Reshaping a minibinder against Ribonuclease 3

The target was Ribonuclease 3 from Pseudomonadota: MIEHRERLEKALGYRFSDGERLELALTHRSVSRRHNNERLEFLGDAQLSQIISTELFHRFTDAAEGQLTRMRASLVRGQTLAEVARELGLGEYLILGGGELKSGGHRRDSILADTLEALIGAMVIDGGEDACREVVLSWFEARLAAISPQSVRKDAKTRLQEWLQARKYELPVYGVLSISGQAPKQSFEVECELSGLKKTFRASGPSRRRAEQQAAEQALEWLEQTYE

The starting binder had 79 residues: RRSRRSRRREEERWRREYNIIRKLRNAHALFVITSDQVLAEVEDEYGADSPAYQALARRFEAASNAQDAVLQEVIRSVN

Folding the sequences together gives this model.
Amino acid sequence: MIEHRERLEKALGYRFSDGERLELALTHRSVSRRHNNERLEFLGDAQLSQIISTELFHRFTDAAEGQLTRMRASLVRGQTLAEVARELGLGEYLILGGGELKSGGHRRDSILADTLEALIGAMVIDGGEDACREVVLSWFEARLAAISPQSVRKDAKTRLQEWLQARKYELPVYGVLSISGQAPKQSFEVECELSGLKKTFRASGPSRRRAEQQAAEQALEWLEQTYE
Amino acid sequence: RRSRRSRRREEERWRREYNIIRKLRNAHALFVITSDQVLAEVEDEYGADSPAYQALARRFEAASNAQDAVLQEVIRSVN
Repeated sequence: MIEHRERLEKALGYRFSDGERLELALTHRSVSRRHNNERLEFLGDAQLSQIISTELFHRFTDAAEGQLTRMRASLVRGQTLAEVARELGLGEYLILGGGELKSGGHRRDSILADTLEALIGAMVIDGGEDACREVVLSWFEARLAAISPQSVRKDAKTRLQEWLQARKYELPVYGVLSISGQAPKQSFEVECELSGLKKTFRASGPSRRRAEQQAAEQALEWLEQTYE
Repeated sequence: RRSRRSRRREEERWRREYNIIRKLRNAHALFVITSDQVLAEVEDEYGADSPAYQALARRFEAASNAQDAVLQEVIRSVN
């Protein structure tokens, strides 16, 4: 029997018709290897992916498939699910074995994320896909409002590395050529060397990381103009 | 033994209380998202080792925890 069940359901935005489904969703395998939330997690993972995919598809009609895939990955990764679980106050309702509880399992990202997916699976079984979708989208409303195809773009260093690897060239080598100015207005000058192509690109930026990204961007522009 | 009118009033109250909780939860989530974006810009400008970054990160974390505490208090008071 779940203490404060109505409080949890109100936080979730969903009232279970069968409280045993809610209890099972909250039950970690440390309590029972036969009767736990892992099967519900399996179902919930698929449902979450479908719900988010459908929503992104409709919100971002001009986004390429790769952009949609990266946005979905950002929204459904374990770290994000743990954040959502914490926003819902889920940790105090977890049903954990004594050893797991003593080791802080109620705060562990993986347990929180798995339980969130299990709750999704439980809601699908209890109330159907439409009710589940409305609730899940309410949990992700802020993140869906903030996300964009631009916020999940692959960075230039990654794109350059992938281009070179696909063509079996050596990876780029980055080096700092100079650092000028003082914090907070330092300028880093870096180079990006493509030894297999005998080309070097130089850029500056307010940090080493930003300067390296700019140098990689210049390399990508040159590759596009040279190789199509 | 509950009448149709009593059940309707209970459902309306539940819906209002849920919406209060949802609004506060969304506001907190947006604060966390925005503060993370600001921290990323401060890191790029001044570095993660800078006093500016570290002080701001602590203040944003404290504000986030305070907002969550308010949310949890509201959840308890509307039940």

In the starting model, the binder's two helices lay against a mostly helical, highly charged surface. Along its first helix, W14, E17, Y18 and I21 gathered around target K10, R25 reached target A11, E87 and L88, and R22 and N26 met target E141. The end of the binder's second helix rested beside target R7. All structures were computed, and whether a replacement strengthened, weakened or preserved binding was likewise calculated rather than measured. Each variant was built on the best design so far, called the parent.

1. With Y18->V/V32->Q adopted, the target was predicted to be held more tightly. On the first helix, valine at 18 kept the tyrosine's packing against target K10 and G13 but gave up a hydrogen bond to S138, which was apparently dispensable. Binder Q32 grazed target E87, where V32 had made no lasting contact. Neither replacement could be credited alone, and both entered the new parent.

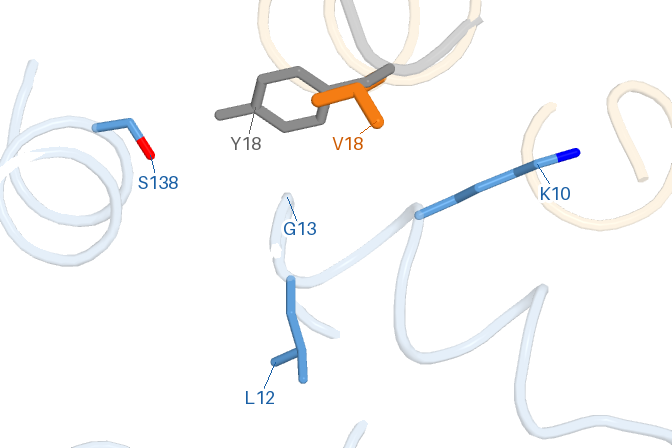
Y18->V beside target K10, G13 and S138, with the old side chain gray, the new one orange and target residues blue. Each close-up shows one of several predicted models, with close polar atoms joined by dashes; the text counts only contacts that most of the models share.

2. The sequence containing R25->Y bound the target far more loosely in the prediction. Tyrosine still lay against target E87 and L88, and added hydrogen bonds to E87 and the backbone of W139. However, the arginine's bond to the target's A11 backbone disappeared, as did the salt bridge from binder R22 to target E141. A flexible, positive side chain probably suited this spot beside an acid better than a rigid ring.

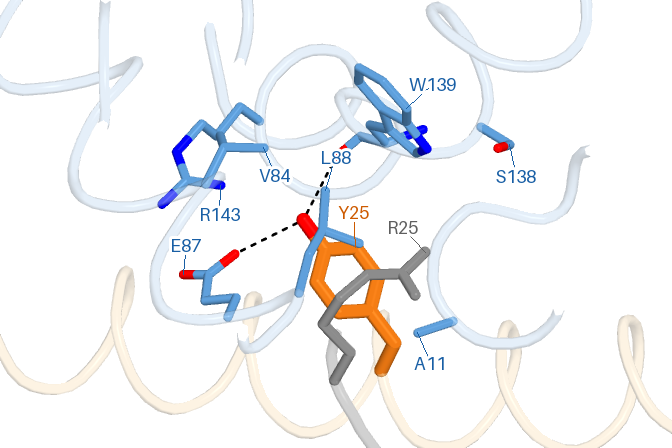
R25->Y among target A11, E87, L88 and W139.

3. When R22->K/N26->D was made, binding was expected to be poorer. Lysine kept the charge at 22, yet settled against target S138 instead of pairing with E141. Binder D26 lost the asparagine's contact with that same glutamate, plausibly because two acids repel. Both replacements thus let go of target E141, although their shares of the loss could not be separated.

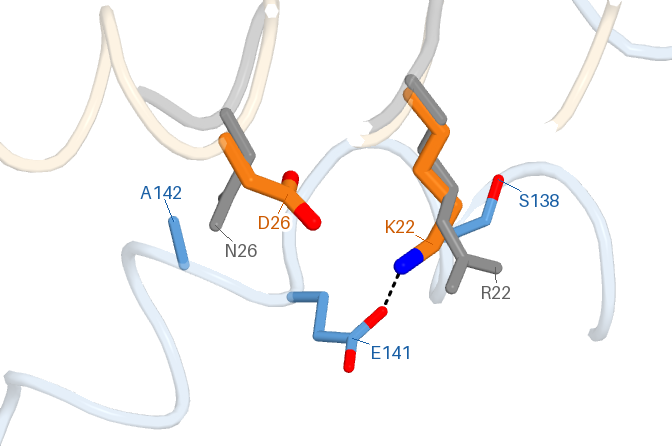
R22->K and N26->D with target S138, E141 and A142.

4. The verdict on Q72->S was lower predicted affinity than the parent's. From the second helix, glutamine had only brushed target R86, E87 and G89, and the shorter serine made no persistent contact. Reach may have mattered here, but such faint contacts did not fully explain the decline.

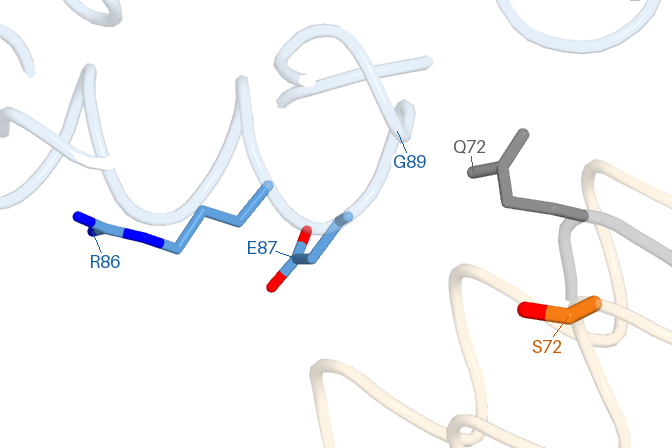
Q72->S near target R86, E87 and G89.

5. Q67->N rendered the binder neither more nor less potent in the model. This second-helix position had no stable contact with the target before or after, so shortening its amide side chain by one carbon presumably disturbed little. The parent stayed as it was.

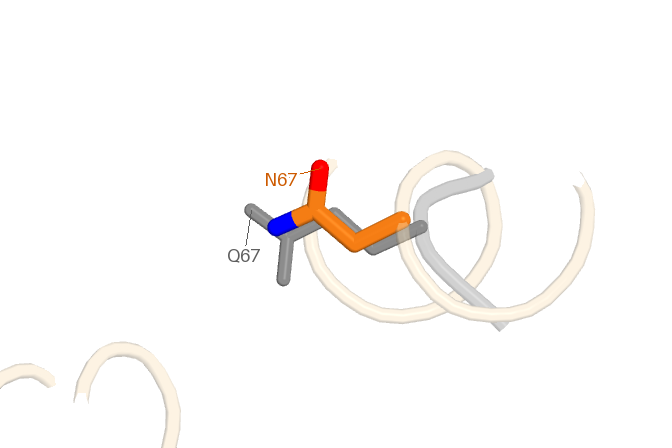
Q67->N, with no target residue near enough to be drawn.

6. The E17->I/I33->V change seemed to hurt predicted binding. Isoleucine at 17 still leaned on target K10 but could not reproduce the glutamate's salt bridge. Farther along the first helix, I33 had nestled against target A142, R143 and A146, whereas the smaller valine only skimmed the last two. The missing charge pair, the thinner packing or both could have been responsible.

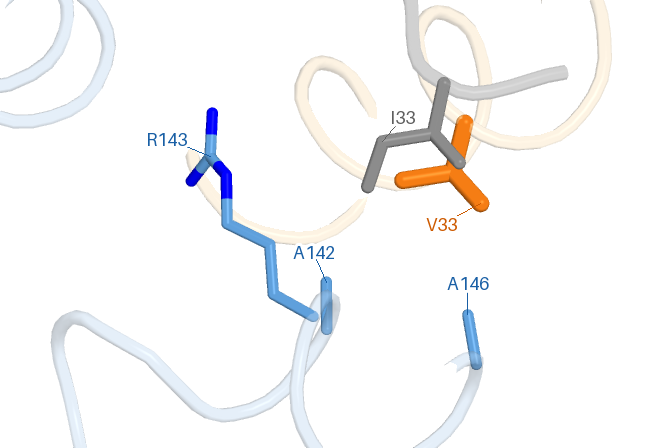
I33->V opposite target A142, R143 and A146.

7. With K23->T/Q32->R in place, the target was expected to be held about as tightly as before. Binder position 23 engaged the target with neither side chain, and arginine at 32 lost the glutamine's glancing contact with target E87. Placing a positive charge near an acid had not been enough to form a salt bridge. Neither replacement was kept.

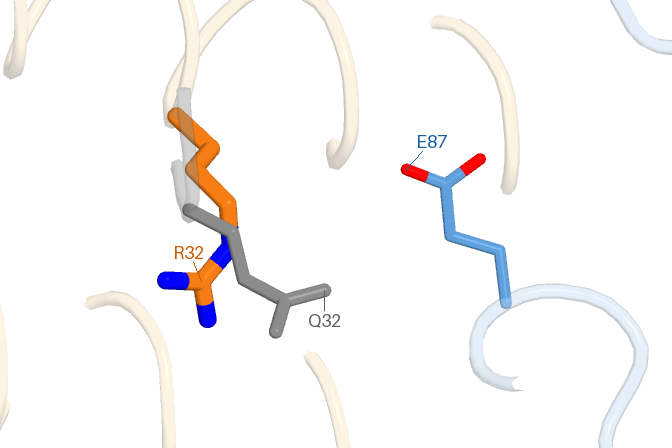
Q32->R near target E87.

8. The sequence containing N79->E bound with essentially unchanged computed tightness. The binder's terminal asparagine had rested on target R7 and hydrogen-bonded to its backbone, while glutamate formed a salt bridge with its side chain. This looked like an even trade of polar interactions, and the parent kept N79.

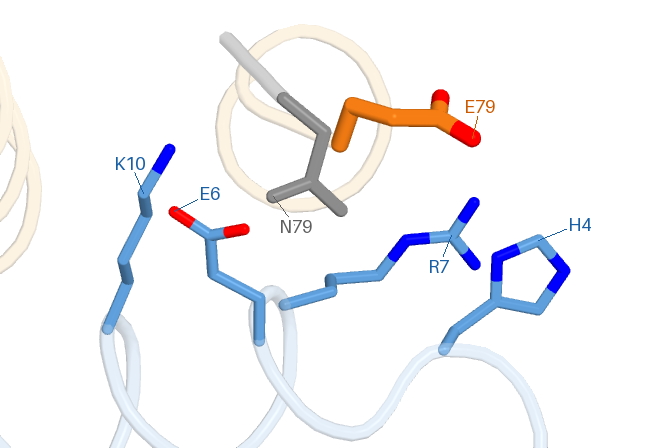
N79->E with target H4, E6, R7 and K10.

9. Once W14->Q/E45->M was made, binding was predicted to be far poorer, and the binder could no longer be placed reliably on the target. Its tryptophan had spread across target K10, G13, Y14 and R15, whereas its E45 had no regular partner. Losing the broad aromatic surface was the likelier cause, though the paired replacements left that unproven.

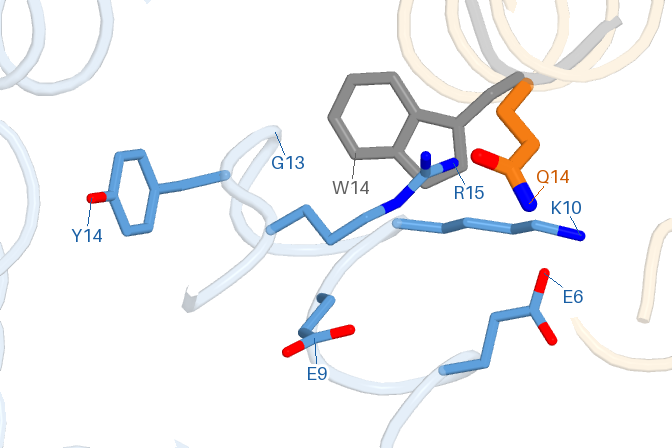
W14->Q, with the variant laid onto the parent's pose, beside target K10, G13, Y14 and R15.

10. For A29->E/L71->A, modelled affinity fell below the parent's. Binder E29 gained a salt bridge to target R143, but also sat close to the negative charges of target E83 and E87. Trimming binder L71 removed a light touch on E87, and binder I75, R76 and N79 all lost their packing against target R7. Repulsion, a loosened second helix or both may have outweighed the new bridge.

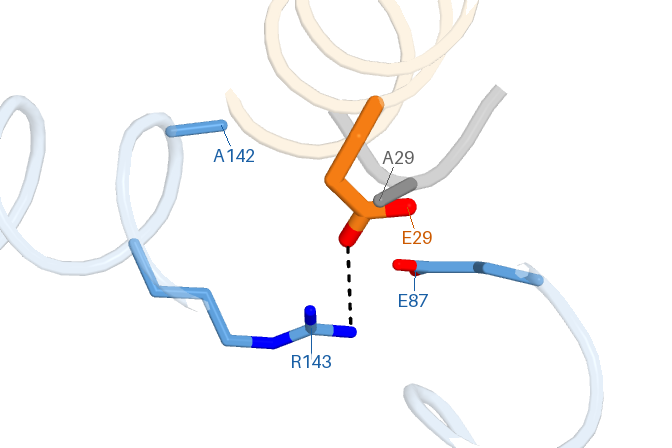
A29->E among target E87, A142 and R143.

11. D36->K/V78->F rendered the binder more potent, by prediction. Aspartate at 36 had lacked a consistent partner, whereas lysine reached from the first helix to form a salt bridge with target E83. Binder position 78 bonded to target K10 through its own backbone with either side chain, and binder E17 lost its packing on K10. The new charge pair was a plausible explanation, but was never tested alone. Both replacements joined the parent.

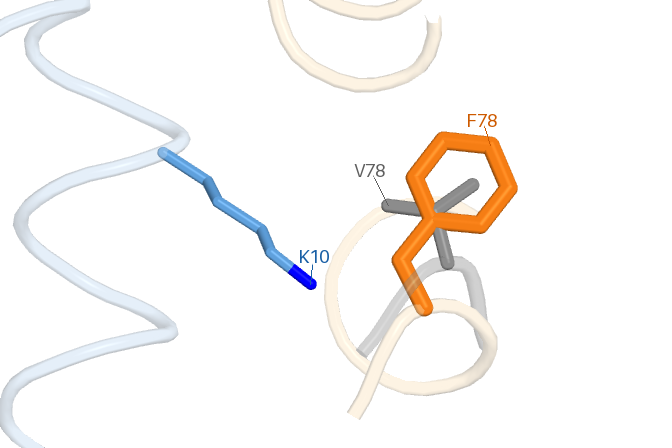
V78->F beside target K10.

12. The I33->H change appeared to weaken computed binding. Isoleucine had covered target A142, R143 and A146, but histidine retained only A146. Two alanines and the hydrocarbon stem of an arginine offered a small nonpolar patch, which a polar ring probably fitted less well. Valine had also lost contact here in variant 6.

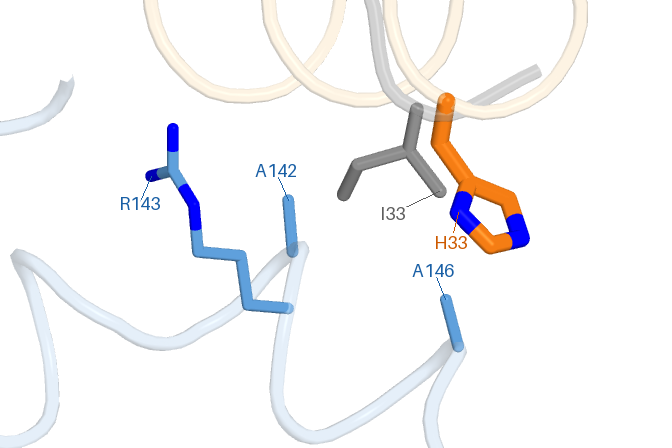
I33->H opposite target A142, R143 and A146.

13. With E17->Y/R25->N adopted, the predicted hold on the target was far weaker, and no trustworthy arrangement of the complex emerged. In the parent, E17 had paired with target K10, while R25 had bonded to the target's A11 backbone and lain along E87 and L88. Tyrosine lacked the charge for the first role and asparagine probably lacked the length for the second, but their effects were not isolated.

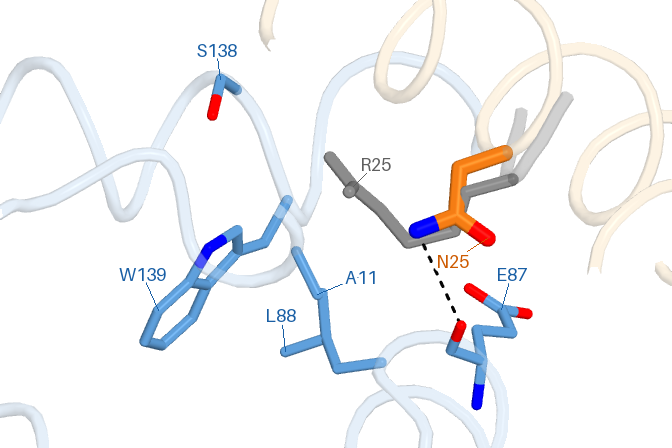
R25->N with target A11, E87, L88 and W139.

14. The sequence containing D68->L was predicted to bind more tightly. On the second helix, aspartate had scarcely reached target R86, whereas leucine packed against both R86 and E87. It likely used the hydrocarbon portions of those charged side chains while removing an acid from E87's neighbourhood. Elsewhere, binder I21, R22 and R25 gained contacts with target A11, E141 and S138 respectively, though binder I33 slipped off A142. This variant became the parent.

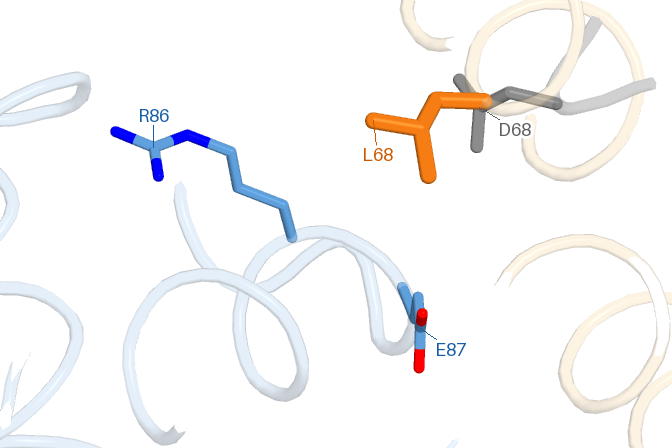
D68->L beside target R86 and E87.

15. When Q72->M was made, expected binding was comparable to the parent's. Methionine settled on target G89, replacing the glutamine's faint contacts along target residues 86 to 89. Together with the earlier serine result, this suggested that length mattered more than polarity here. The parent retained Q72.

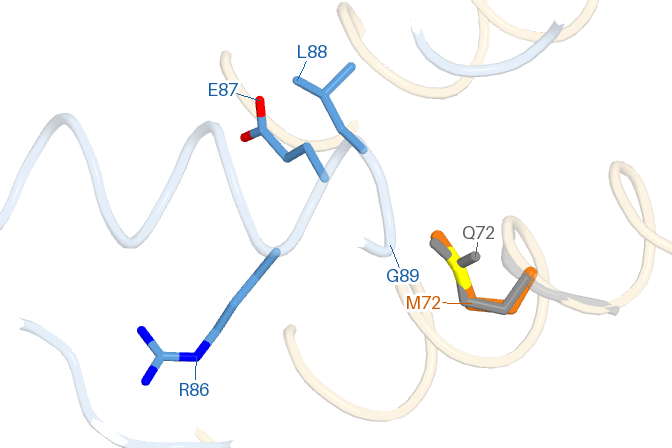
Q72->M alongside target R86, E87, L88 and G89.

16. The result for W14->K/R25->Y was greatly diminished predicted affinity, with no dependable model of how the binder sat. Lysine replaced a ring that had covered target E9, K10, Y14 and R15, putting a positive charge near two basic residues. Tyrosine at 25 had already been very costly alone, so the lysine's own contribution remained uncertain.

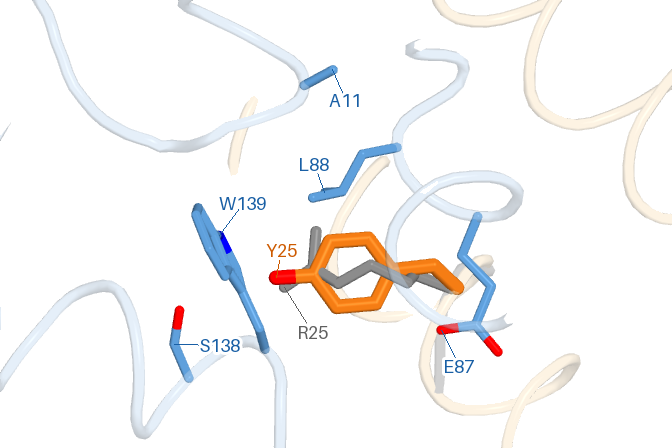
R25->Y with target A11, E87, L88, S138 and W139.

17. I75->R/N79->E left the binder about equally potent in the calculation. Arginine at 75 kept the isoleucine's contact with target R7, extended to A11 and L88, and bonded to the backbone of E87. Binder E79 added a salt bridge to target R7 and a hydrogen bond to H4, while binder I21 lost touch with target A11. The extra contacts brought no clear gain, perhaps because charged groups pay to shed water. The pair was not carried forward.

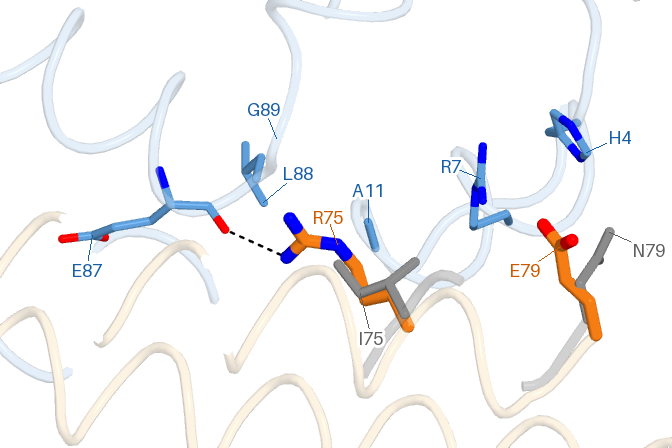
I75->R and N79->E with target H4, R7, A11, E87 and L88.

18. The R25->K change seemed to make little difference to predicted binding. Lysine preserved the bond to the target's A11 backbone and the packing against E87 and L88, while dropping contacts with S138 and W139. Set against tyrosine, this suggested that a long, positive side chain reaching target A11 was what counted. The parent kept its arginine.

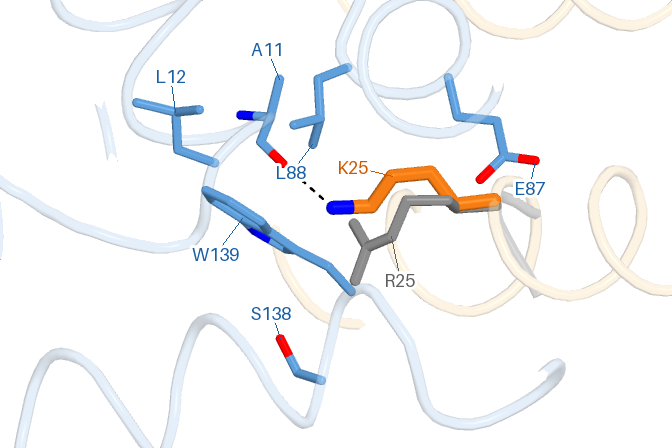
R25->K among target A11, E87, L88, S138 and W139.

The best design overall was variant 14, which carried Y18->V/V32->Q/D36->K/D68->L/V78->F and was predicted to bind far better than the starting binder.

Its sequence was: RRSRRSRRREEERWRREVNIIRKLRNAHALFQITSKQVLAEVEDEYGADSPAYQALARRFEAASNAQLAVLQEVIRSFN

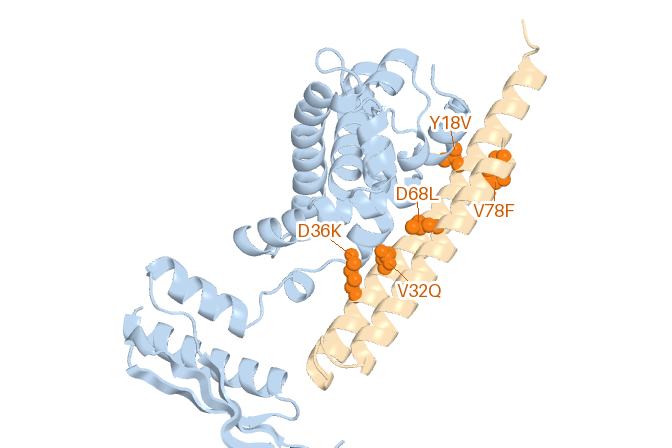
The whole final complex, with the target pale blue, the binder pale orange and side chains that differ from the start as orange spheres.

The predictions favored a binder anchored along its first helix. Position 25 called for arginine or lysine, able to reach the target's A11 backbone while lying against E87 and L88. Position 33 did best with isoleucine on the nonpolar patch around target R143 and A146. Evidence from paired replacements also supported tryptophan at 14 over target K10 and the adjoining loop, glutamate at 17 to pair with K10, and arginine at 22 with asparagine at 26 facing target E141.

Around that core, the models preferred leucine at 68 against target R86 and E87, and a longer side chain than serine at 72. Valine at 18 and a lysine at 36 facing target E83 each belonged to a favorable pair. The predictions argued against a ring at 25 or 33 and, less directly, against removing W14, shortening residue 25, or placing acids at 26 and 29 near the target's glutamates. Extra polar contacts at the binder's tail were tolerated but brought no predicted advantage.